# Designing a minibinder against a resolvase domain

The target was the N-terminal domain of a bacterial resolvase, an enzyme that catalyses site-specific DNA recombination.

Target sequence: MFRAGLYARVSTDDQQTMPLQIRALREYTVRRGWMIALQVKEIGSGASERQLREKLLEAARRREIDVVLVWRLDRWGRSVADLLATLQELEHLGVGFVSLTEALDL

The site was largely hydrophobic, running from target Phe2 and Trp34, across strand residues Val67 and Phe97, to a helix bearing Val80, Leu84 and Leu87. Target Arg32, Glu91 and the loop around Leu104 bordered it. The 88-residue binder met this surface mainly through its first and third helices.

Starting binder: QSEEEREDYIELKRGRFRALESLFELIPEEYGVSPEEYRKYLDLFKELMKKFLSSDSPEEQREIIHSTSELLKAFLEEAEKKAAEAAQ

The two are predicted to dock like this:
């Protein structure tokens, strides 16, 4: 049974889409037969406001989750360097990462 | 139970690869890379993706994901260096 950490982030101007992100993440988790171990909601207007994302990274370091789920990659981070560094950390820890709206194009 | 676990691990690795592909596409948007440099890294990335999709081995898949992360790191570092050189 995989344990999922859900991360949803919206801007202060777009808070009413938060329930849509959460619903999509929870429906995906249910469809996979995974459990929701942690759900983090963050409201931010840009710069330095991913402090609650750190809760998921700490849960991964403590081996409390098996996968991180986000709606889109840009919900998780804003720069390529930040995204790559955190994805590499999750890879090192053996924790998966799934973004619901990106598809593999081959 | 073990077959369900295997399918879950395959899906996690595919999810990781999708994220790396999206990051690969963001580098030229963020740094403005030359077409020749983009093509070089794109060709290497596509080779890794083909190997990943054809692999049946969890250890091999993990190694390919790691190599892909390292490829993106190299691409990012080269793009940052060229952007810094152009800025002086």
């Amino acid at each position: 049974m995989f344990r999922a950490g859900l991360y949803a982030r919206v801007s202060t101007d777009d808070q009413q889409t938060m329930p849509l992100q959460i619903r999509a993440l929870r429906e995906y988790t249910v469809r996979r037969g995974w459990m929701i171990a942690l759900q983090v909601k963050e409201i931010g207007s840009g710069a330095s406001e991913r402090q609650l994302r750190e809760k998921l990274l700490e849960a991964a370091r403590r081996r409390e989750i098996d996968v991180v789920l986000v709606w889109r990659l840009d919900r998780w981070g804003r720069s390529v360097a930040d995204l790559l560094a955190t994805l590499q950390e999750l890879e090192h820890l053996g924790v998966g990462f799934v973004s619901l709206t990106e598809a593999l194009d081959l | 139970q073990s077959e369900e676990e295997r399918e879950d691990y395959i899906e996690l690795k595919r999810g990781r690869f999708r994220a790396l592909e999206s990051l690969f596409e963001l580098i030229p948007e963020e740094y403005g890379v030359s077409p020749e440099e983009y093509r070089k890294y794109l060709d290497l990335f596509k080779e890794l993706m083909k190997k990943f999709l054809s692999s049946d081995s969890p250890e091999e898949q993990r190694e390919i994901i790691h190599s892909t992360s390292e490829l993106l790191k190299a691409f990012l570092e080269e793009a940052e260096k060229k952007a810094a050189e152009a800025a002086q």

All structures and binding effects described here came from computation, not experiment.

## 1. Positions 4, 12 and 22

The first candidate combined Glu4→Lys, Leu12→Phe and Ser22→Lys. Glu4 had no stable contact, Leu12 lay against target Phe2, Trp34 and Val67, and Ser22 grazed target Leu73 and Glu102.

Predicted affinity increased, and all three changes were kept. Phe12 added target Gly96 to leucine's contacts, Lys22 rested on target Leu73, and Lys4 hydrogen-bonded to the backbone of target Arg32 despite their like charges. The ring may have filled its hydrophobic patch better, although no change was isolated.

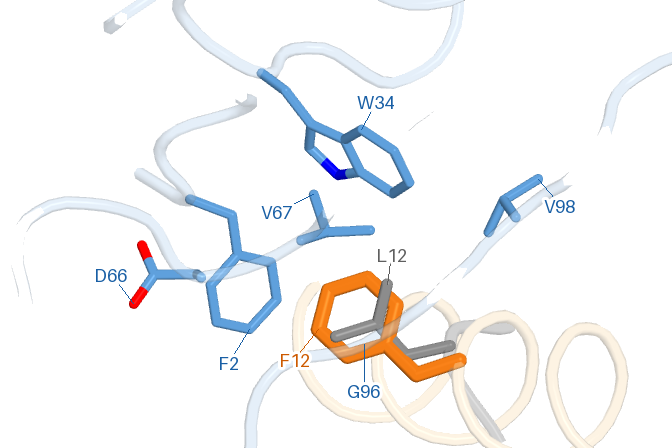
Leu12→Phe near target Phe2, Trp34, Val67 and Gly96, with the old side chain gray, the new one orange and target residues blue. Each close-up shows one of several predicted models, with close polar atoms joined by dashes; the description keeps to bonds found in a majority of the models.

## 2. Positions 7, 20 and 26

Next came Glu7→Tyr, Leu20→Ala and Leu26→Ile. The original residues lightly touched target Arg32, Leu84 and Val80, respectively.

Predicted binding was much weaker. Tyr7 met target Arg32 and Ile26 met target Val80, but Ala20 made no stable contact, and binder Glu30 lost its hydrogen bond to the Val80 backbone. Removing hydrophobic bulk at position 20 may have contributed.

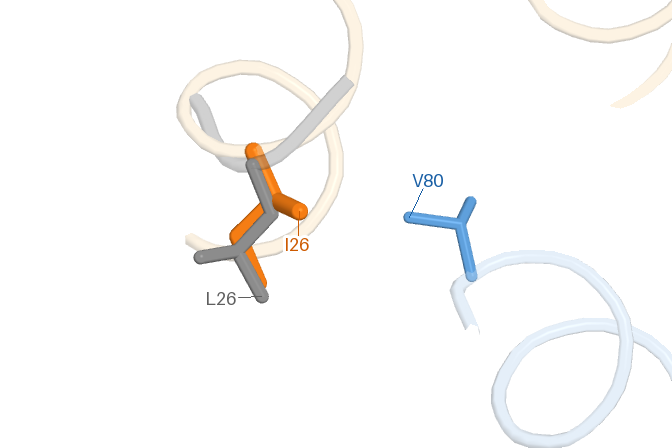
Leu26→Ile beside target Val80.

## 3. Positions 16, 18, 23 and 25

This candidate carried Arg16→Tyr, Arg18→Gln, Leu23→Val and Glu25→Val. Arg16 contacted target Glu91 and hydrogen-bonded to the Leu87 and Val95 backbones. Arg18 touched target Glu102, Leu23 touched target Leu73, Leu83 and Leu84, and Glu25 had no stable partner.

The set was predicted to be beneficial and became the best design so far. Tyr16 packed against target Leu87 and Glu91, while Gln18 spanned target Glu102 to Leu104. Val23 made only glancing contacts and Val25 none that persisted. Binder Phe17 and Glu21 also reached target Leu104, so broader coverage of that loop plausibly helped.

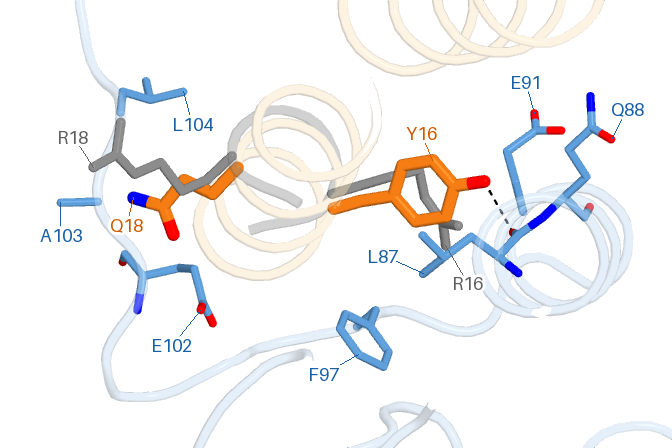
Arg16→Tyr and Arg18→Gln with target Leu87, Glu91, Phe97 and Glu102 to Leu104.

## 4. Positions 8, 11 and 21

Asp8→Arg, Glu11→Trp and Glu21→Val replaced three acids. Asp8 touched target Phe2, hydrogen-bonded to Trp34 and formed a salt bridge with Arg32. Glu11 hydrogen-bonded to target Tyr28 and touched Arg32, while Glu21 contacted target Leu104 and Asp105.

Predicted affinity decreased sharply. Arg8 retained only target Phe2, Trp11 only Arg32, and Val21 a slight touch on Leu104. Losing both acids near target Arg32 while adding a positive charge was probably unfavorable.

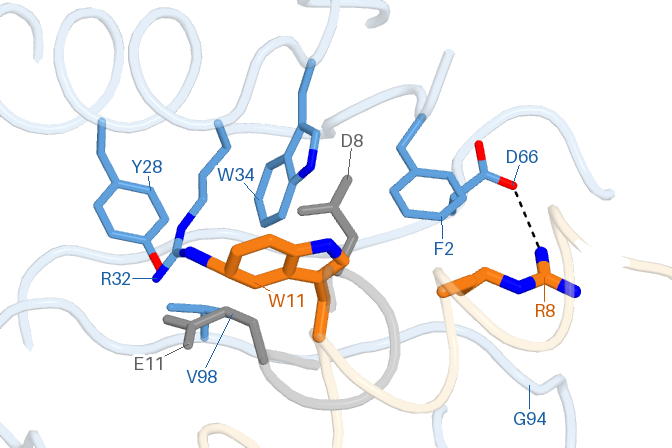
Asp8→Arg and Glu11→Trp with target Phe2, Tyr28, Arg32 and Trp34.

## 5. Positions 4, 20 and 21

The changes were Lys4→Asp, Leu20→Val and Glu21→His. Lys4 bonded to the target's Arg32 backbone, Leu20 brushed its Leu84 and Leu87, and Glu21 lay along its Leu104 and Asp105.

Together they were predicted to be strongly deleterious. None of the replacements held a stable contact. A shortened position 20 again accompanied a large loss, suggesting that leucine mattered more than its light contacts implied.

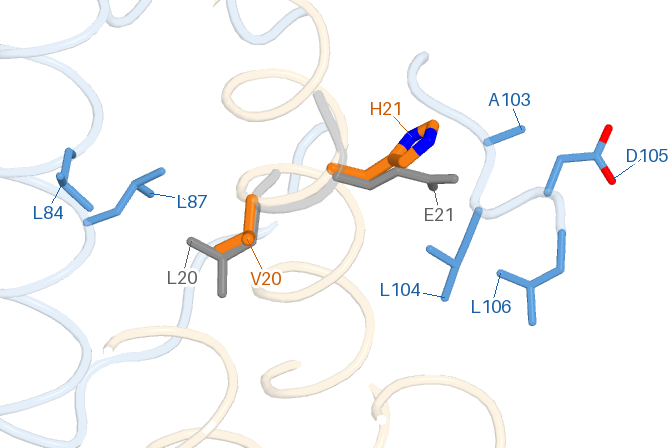
Leu20→Val and Glu21→His near target Leu84, Leu87, Leu104 and Asp105.

## 6. Positions 8, 11, 15 and 70

Asp8→Leu and Glu11→Trp altered the acids facing target Arg32. They were joined by Gly15→Val, at a residue grazing target Phe97 and Val98, and Glu70→Gln, at one grazing target Gln88.

Predicted binding was far weaker, and no reliable binding arrangement emerged. The lost polar bonds, or valine crowding the target strand where glycine had fitted, could have been responsible.

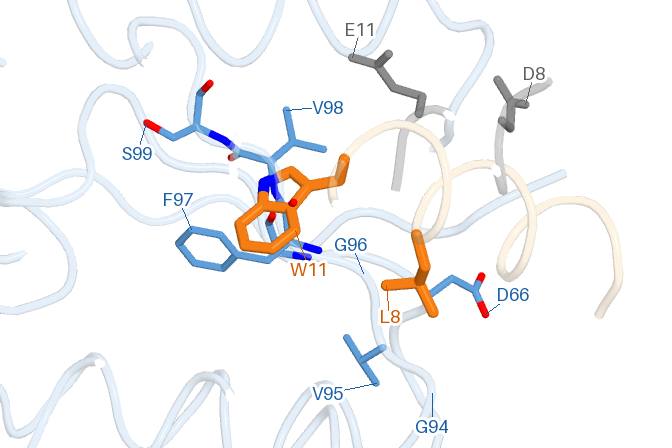
Asp8→Leu and Glu11→Trp, overlaid on the earlier design's pose, with target Asp66 and Gly94 to Ser99.

## 7. Positions 4, 12 and 17

This candidate introduced Lys4→Tyr, Phe12→Trp and Phe17→Ile. Lys4 bonded to target Arg32, Phe12 sat among target Phe2, Trp34, Val67 and Gly96, and Phe17 touched target Leu104.

Predicted affinity decreased. Tyr4 and Ile17 lacked stable contacts, and Trp12 traded target Trp34 and Val67 for Gly94 and Val95. The larger ring may have fitted the original patch poorly.

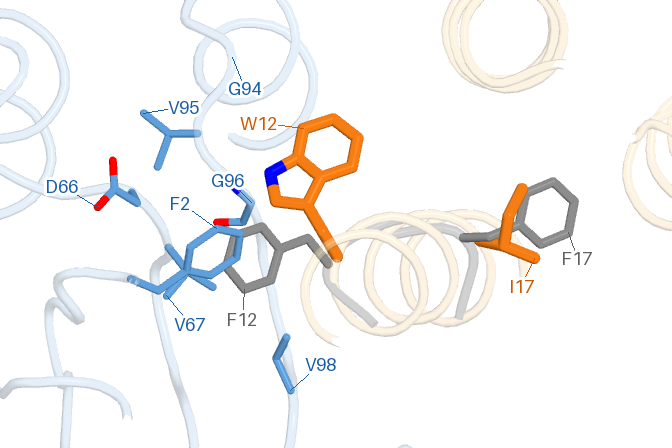
Phe12→Trp and Phe17→Ile, with target Phe2, Val67 and Gly94 to Gly96.

## 8. Positions 12, 20, 21 and 26

Phe12→Met, Leu20→Lys, Glu21→Arg and Leu26→Phe were made together. Phe12 occupied the patch beside target Trp34, and Glu21 met the target's Leu104 loop. Leu20 skimmed target Leu84 and Leu87, and Leu26 skimmed target Val80 and Leu83.

The combination was predicted to be highly deleterious, and its placement on the target was uncertain. Lysine's charge beside the target leucines was one possible cause among several.

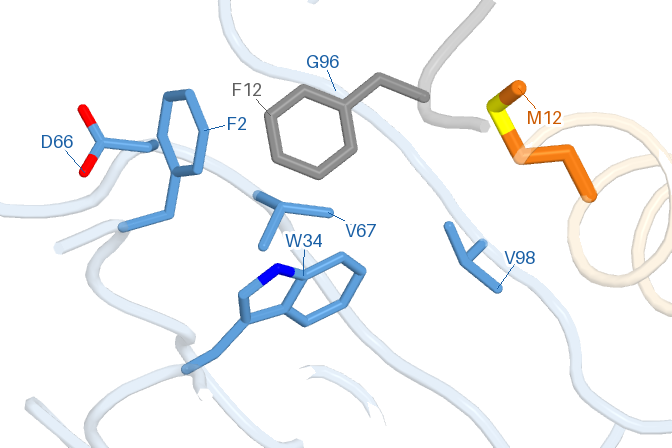
Phe12→Met, overlaid on the earlier design's pose, near target Phe2, Trp34 and Val67.

## 9. Position 9

Tyr9→Lys changed a residue lying against target Phe2.

Predicted binding was essentially unchanged, and the change was not kept. Lys9 preserved the contact, so an aromatic ring appeared unnecessary here.

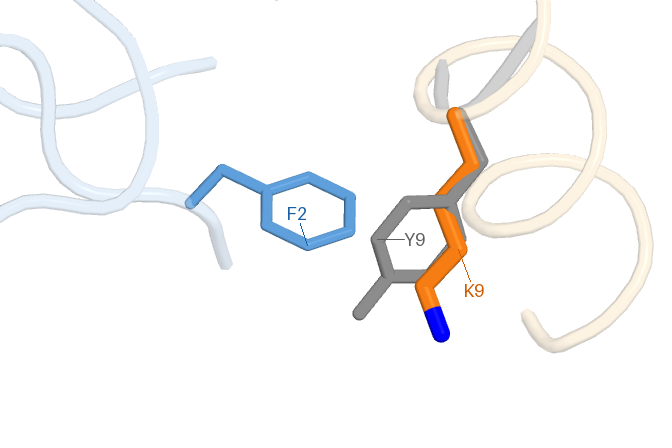
Tyr9→Lys beside target Phe2.

## 10. Position 73

In the binder's third helix, Lys73→Gln replaced a side chain that just reached target Leu84 and Gln88.

This was predicted to be neutral and was not adopted. Gln73 packed against target Leu84 while binder Ser69 lost its packing on Gln88, perhaps an even exchange.

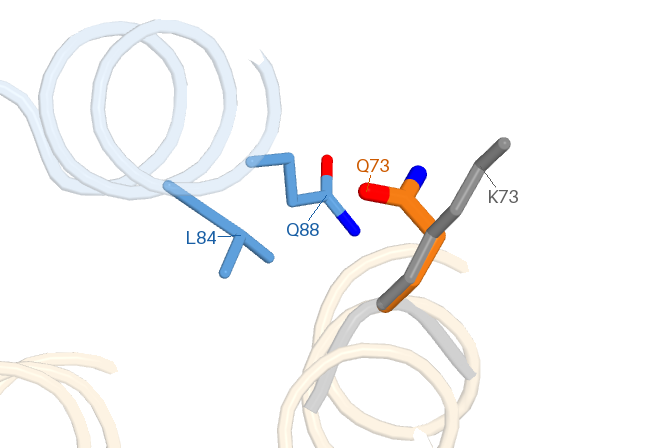
Lys73→Gln beside target Leu84 and Gln88.

## 11. Positions 7, 26 and 76

The candidate combined Glu7→Asp, Leu26→Thr and Leu76→Arg. Glu7 grazed target Arg32, Leu26 grazed target Val80 and Leu83, and Leu76 covered target Val80 and Ala81.

Predicted affinity decreased greatly, although Asp7 formed a salt bridge with target Arg32. Thr26 had no stable contact, and Arg76 moved to target Leu84 and Ala85. Stripping hydrophobic cover from target Val80 probably outweighed the new charge pairing.

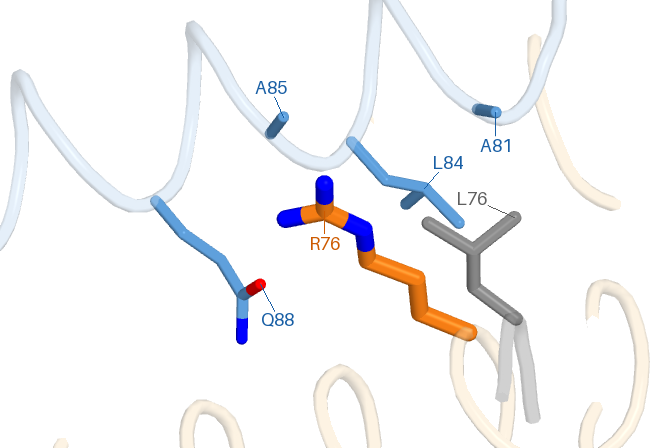
Leu76→Arg near target Ala81, Leu84 and Ala85, with the old binder overlaid on the new pose.

## 12. Position 21

Glu21→His was tried alone. The glutamate touched target Leu104 and Asp105 and hydrogen-bonded to the latter's backbone.

Predicted affinity held steady, and Glu21 stayed. Histidine kept the Leu104 contact and the hydrogen bond, suggesting that candidate 5's loss depended on its other changes.

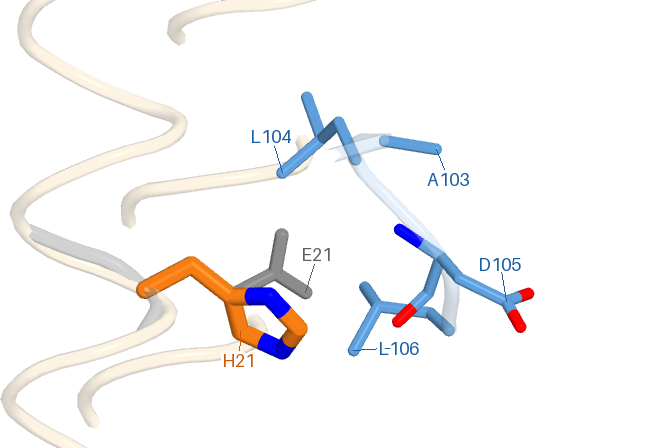
Glu21→His beside target Leu104 and Asp105.

## 13. Position 21

Glu21→Pro altered the same helical residue facing target Leu104 and Asp105.

Predicted binding was much weaker, with no dependable docked structure. Proline lacks a backbone amide hydrogen and probably distorted the binder's main contact helix.

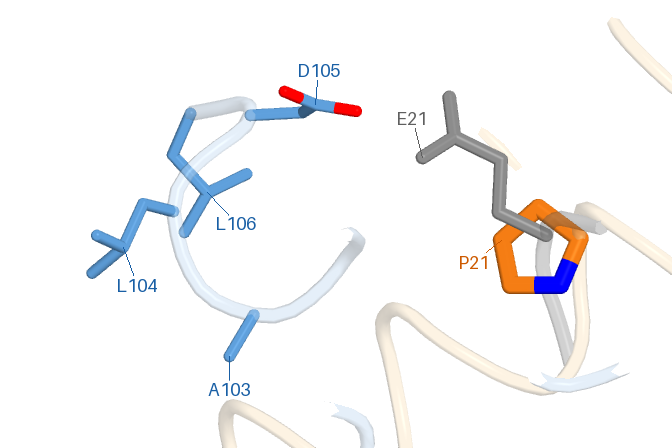
Glu21→Pro with target Ala103 to Leu106.

## 14. Positions 4, 7, 11 and 21

This set comprised Lys4→Ile, Glu7→Gln, Glu11→Asp and Glu21→Asp. The first three residues clustered around target Arg32, with Glu11 also bonding to target Tyr28. Glu21 lay beside target Asp105.

The changes were predicted to be deleterious. Ile4 and Gln7 made no stable contacts. Asp11 paired with target Arg32 but lost Tyr28, and Asp21 brought its charge close to target Asp105. The shorter acids may have placed their carboxylates less favorably.

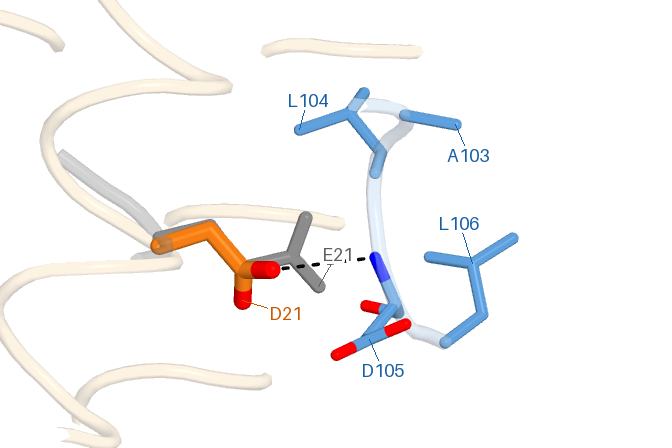
Glu21→Asp beside target Leu104 and Asp105.

## 15. Position 8

Asp8→Ala truncated a residue that contacted target Phe2, Arg32 and Trp34.

Predicted affinity was about the same, and Asp8 was retained. Ala8 touched only target Phe2, and binder Lys4 lost its bond to Arg32. Binder Glu11, however, took over the salt bridge and met target Trp34, suggesting that one acid could cover for the other.

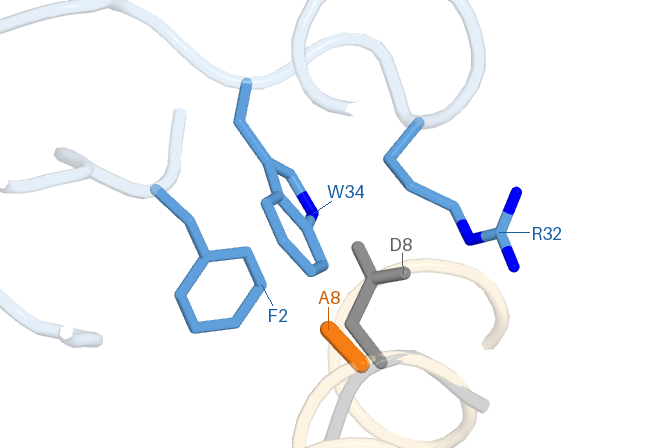
Asp8→Ala with target Phe2, Arg32 and Trp34.

## 16. Position 16

Tyr16→Met replaced a residue that packed against target Leu87 and Glu91 and hydrogen-bonded to the Leu87 and Gln88 backbones.

Predicted binding was stronger, making this the best design so far. Met16 gave up those bonds but added packing against target Leu90 and Phe97, keeping a backbone-to-backbone bond with Phe97. Binder Leu20 and Val23 also settled onto target Leu87 and Leu84, respectively. The flexible, nonpolar side chain probably suited this hydrophobic recess better.

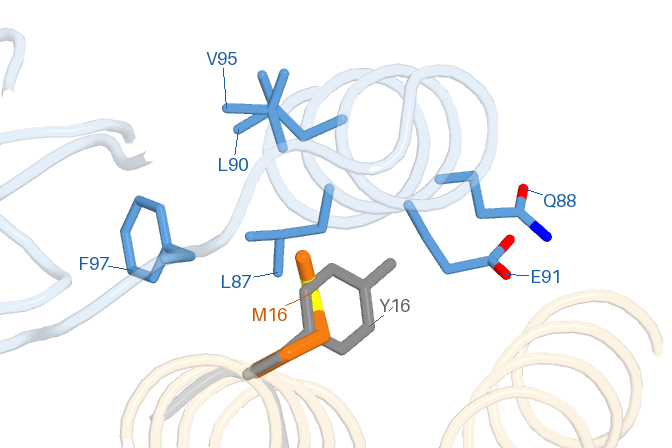
Tyr16→Met among target Leu87, Leu90, Glu91 and Phe97.

## 17. Positions 18, 21 and 53

Gln18→Tyr, Glu21→Lys and Leu53→Trp were combined. Gln18 touched target Leu104, Glu21 touched target Leu104 and Asp105, and Leu53, in the second helix, had no stable contact.

The set was predicted to be neutral and was not kept. Tyr18 met target Ala103, Lys21 grazed target Leu106, and Trp53 found no stable partner. This edge of the interface appeared tolerant.

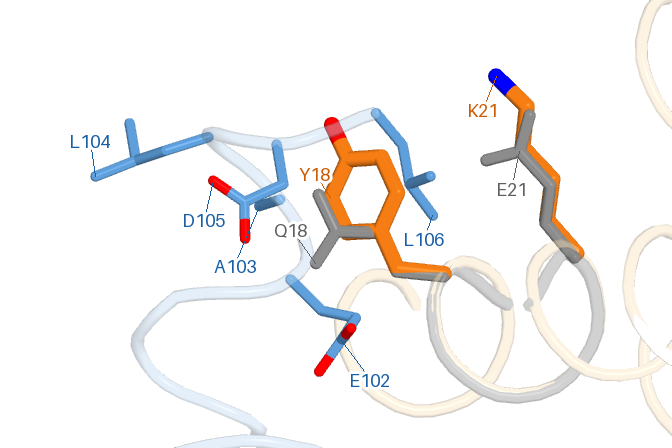
Gln18→Tyr and Glu21→Lys with target Glu102 to Leu106.

## What the predictions favored

Candidate 16 was the best design overall, with a confidently modelled interface and far stronger predicted binding than the start. It carried Glu4→Lys, Leu12→Phe, Arg16→Met, Arg18→Gln, Ser22→Lys, Leu23→Val and Glu25→Val.

Final binder: QSEKEREDYIEFKRGMFQALEKVFVLIPEEYGVSPEEYRKYLDLFKELMKKFLSSDSPEEQREIIHSTSELLKAFLEEAEKKAAEAAQ

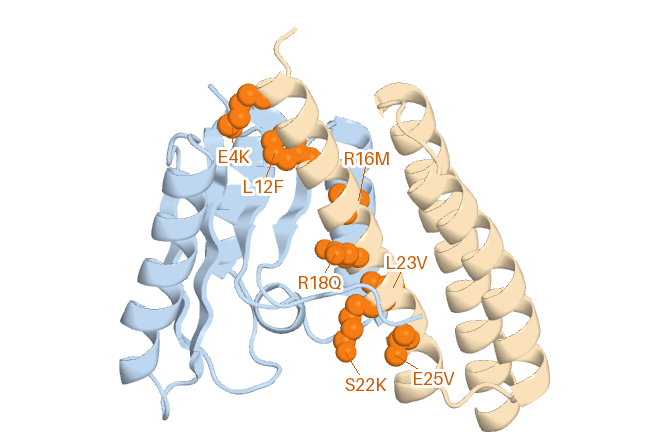
The final complex, with the target pale blue, the binder pale orange and side chains differing from the start as orange spheres.

The predictions favored an unbroken first helix presenting hydrophobic side chains of suitable size. Binder Phe12 covered target Phe2, Trp34 and Val67, while Met16, the only isolated improvement, fitted among target Leu87, Leu90 and Phe97. Leucines at binder positions 20, 26 and 76 appeared worth preserving beside the target's Val80 to Leu87 helix, although that evidence came from combined changes.

Near target Arg32 and Tyr28, the predictions favored keeping an acid, preferably binder Glu11. Binder positions 9, 18, 21 and 73 accepted some substitutions, as did position 8 with Glu11 present. The clearest thing to avoid was proline at position 21. Combined changes also argued against tryptophan at 11 or 12, removing both acids at 8 and 11, and placing charged or polar residues against the target's hydrophobic helix.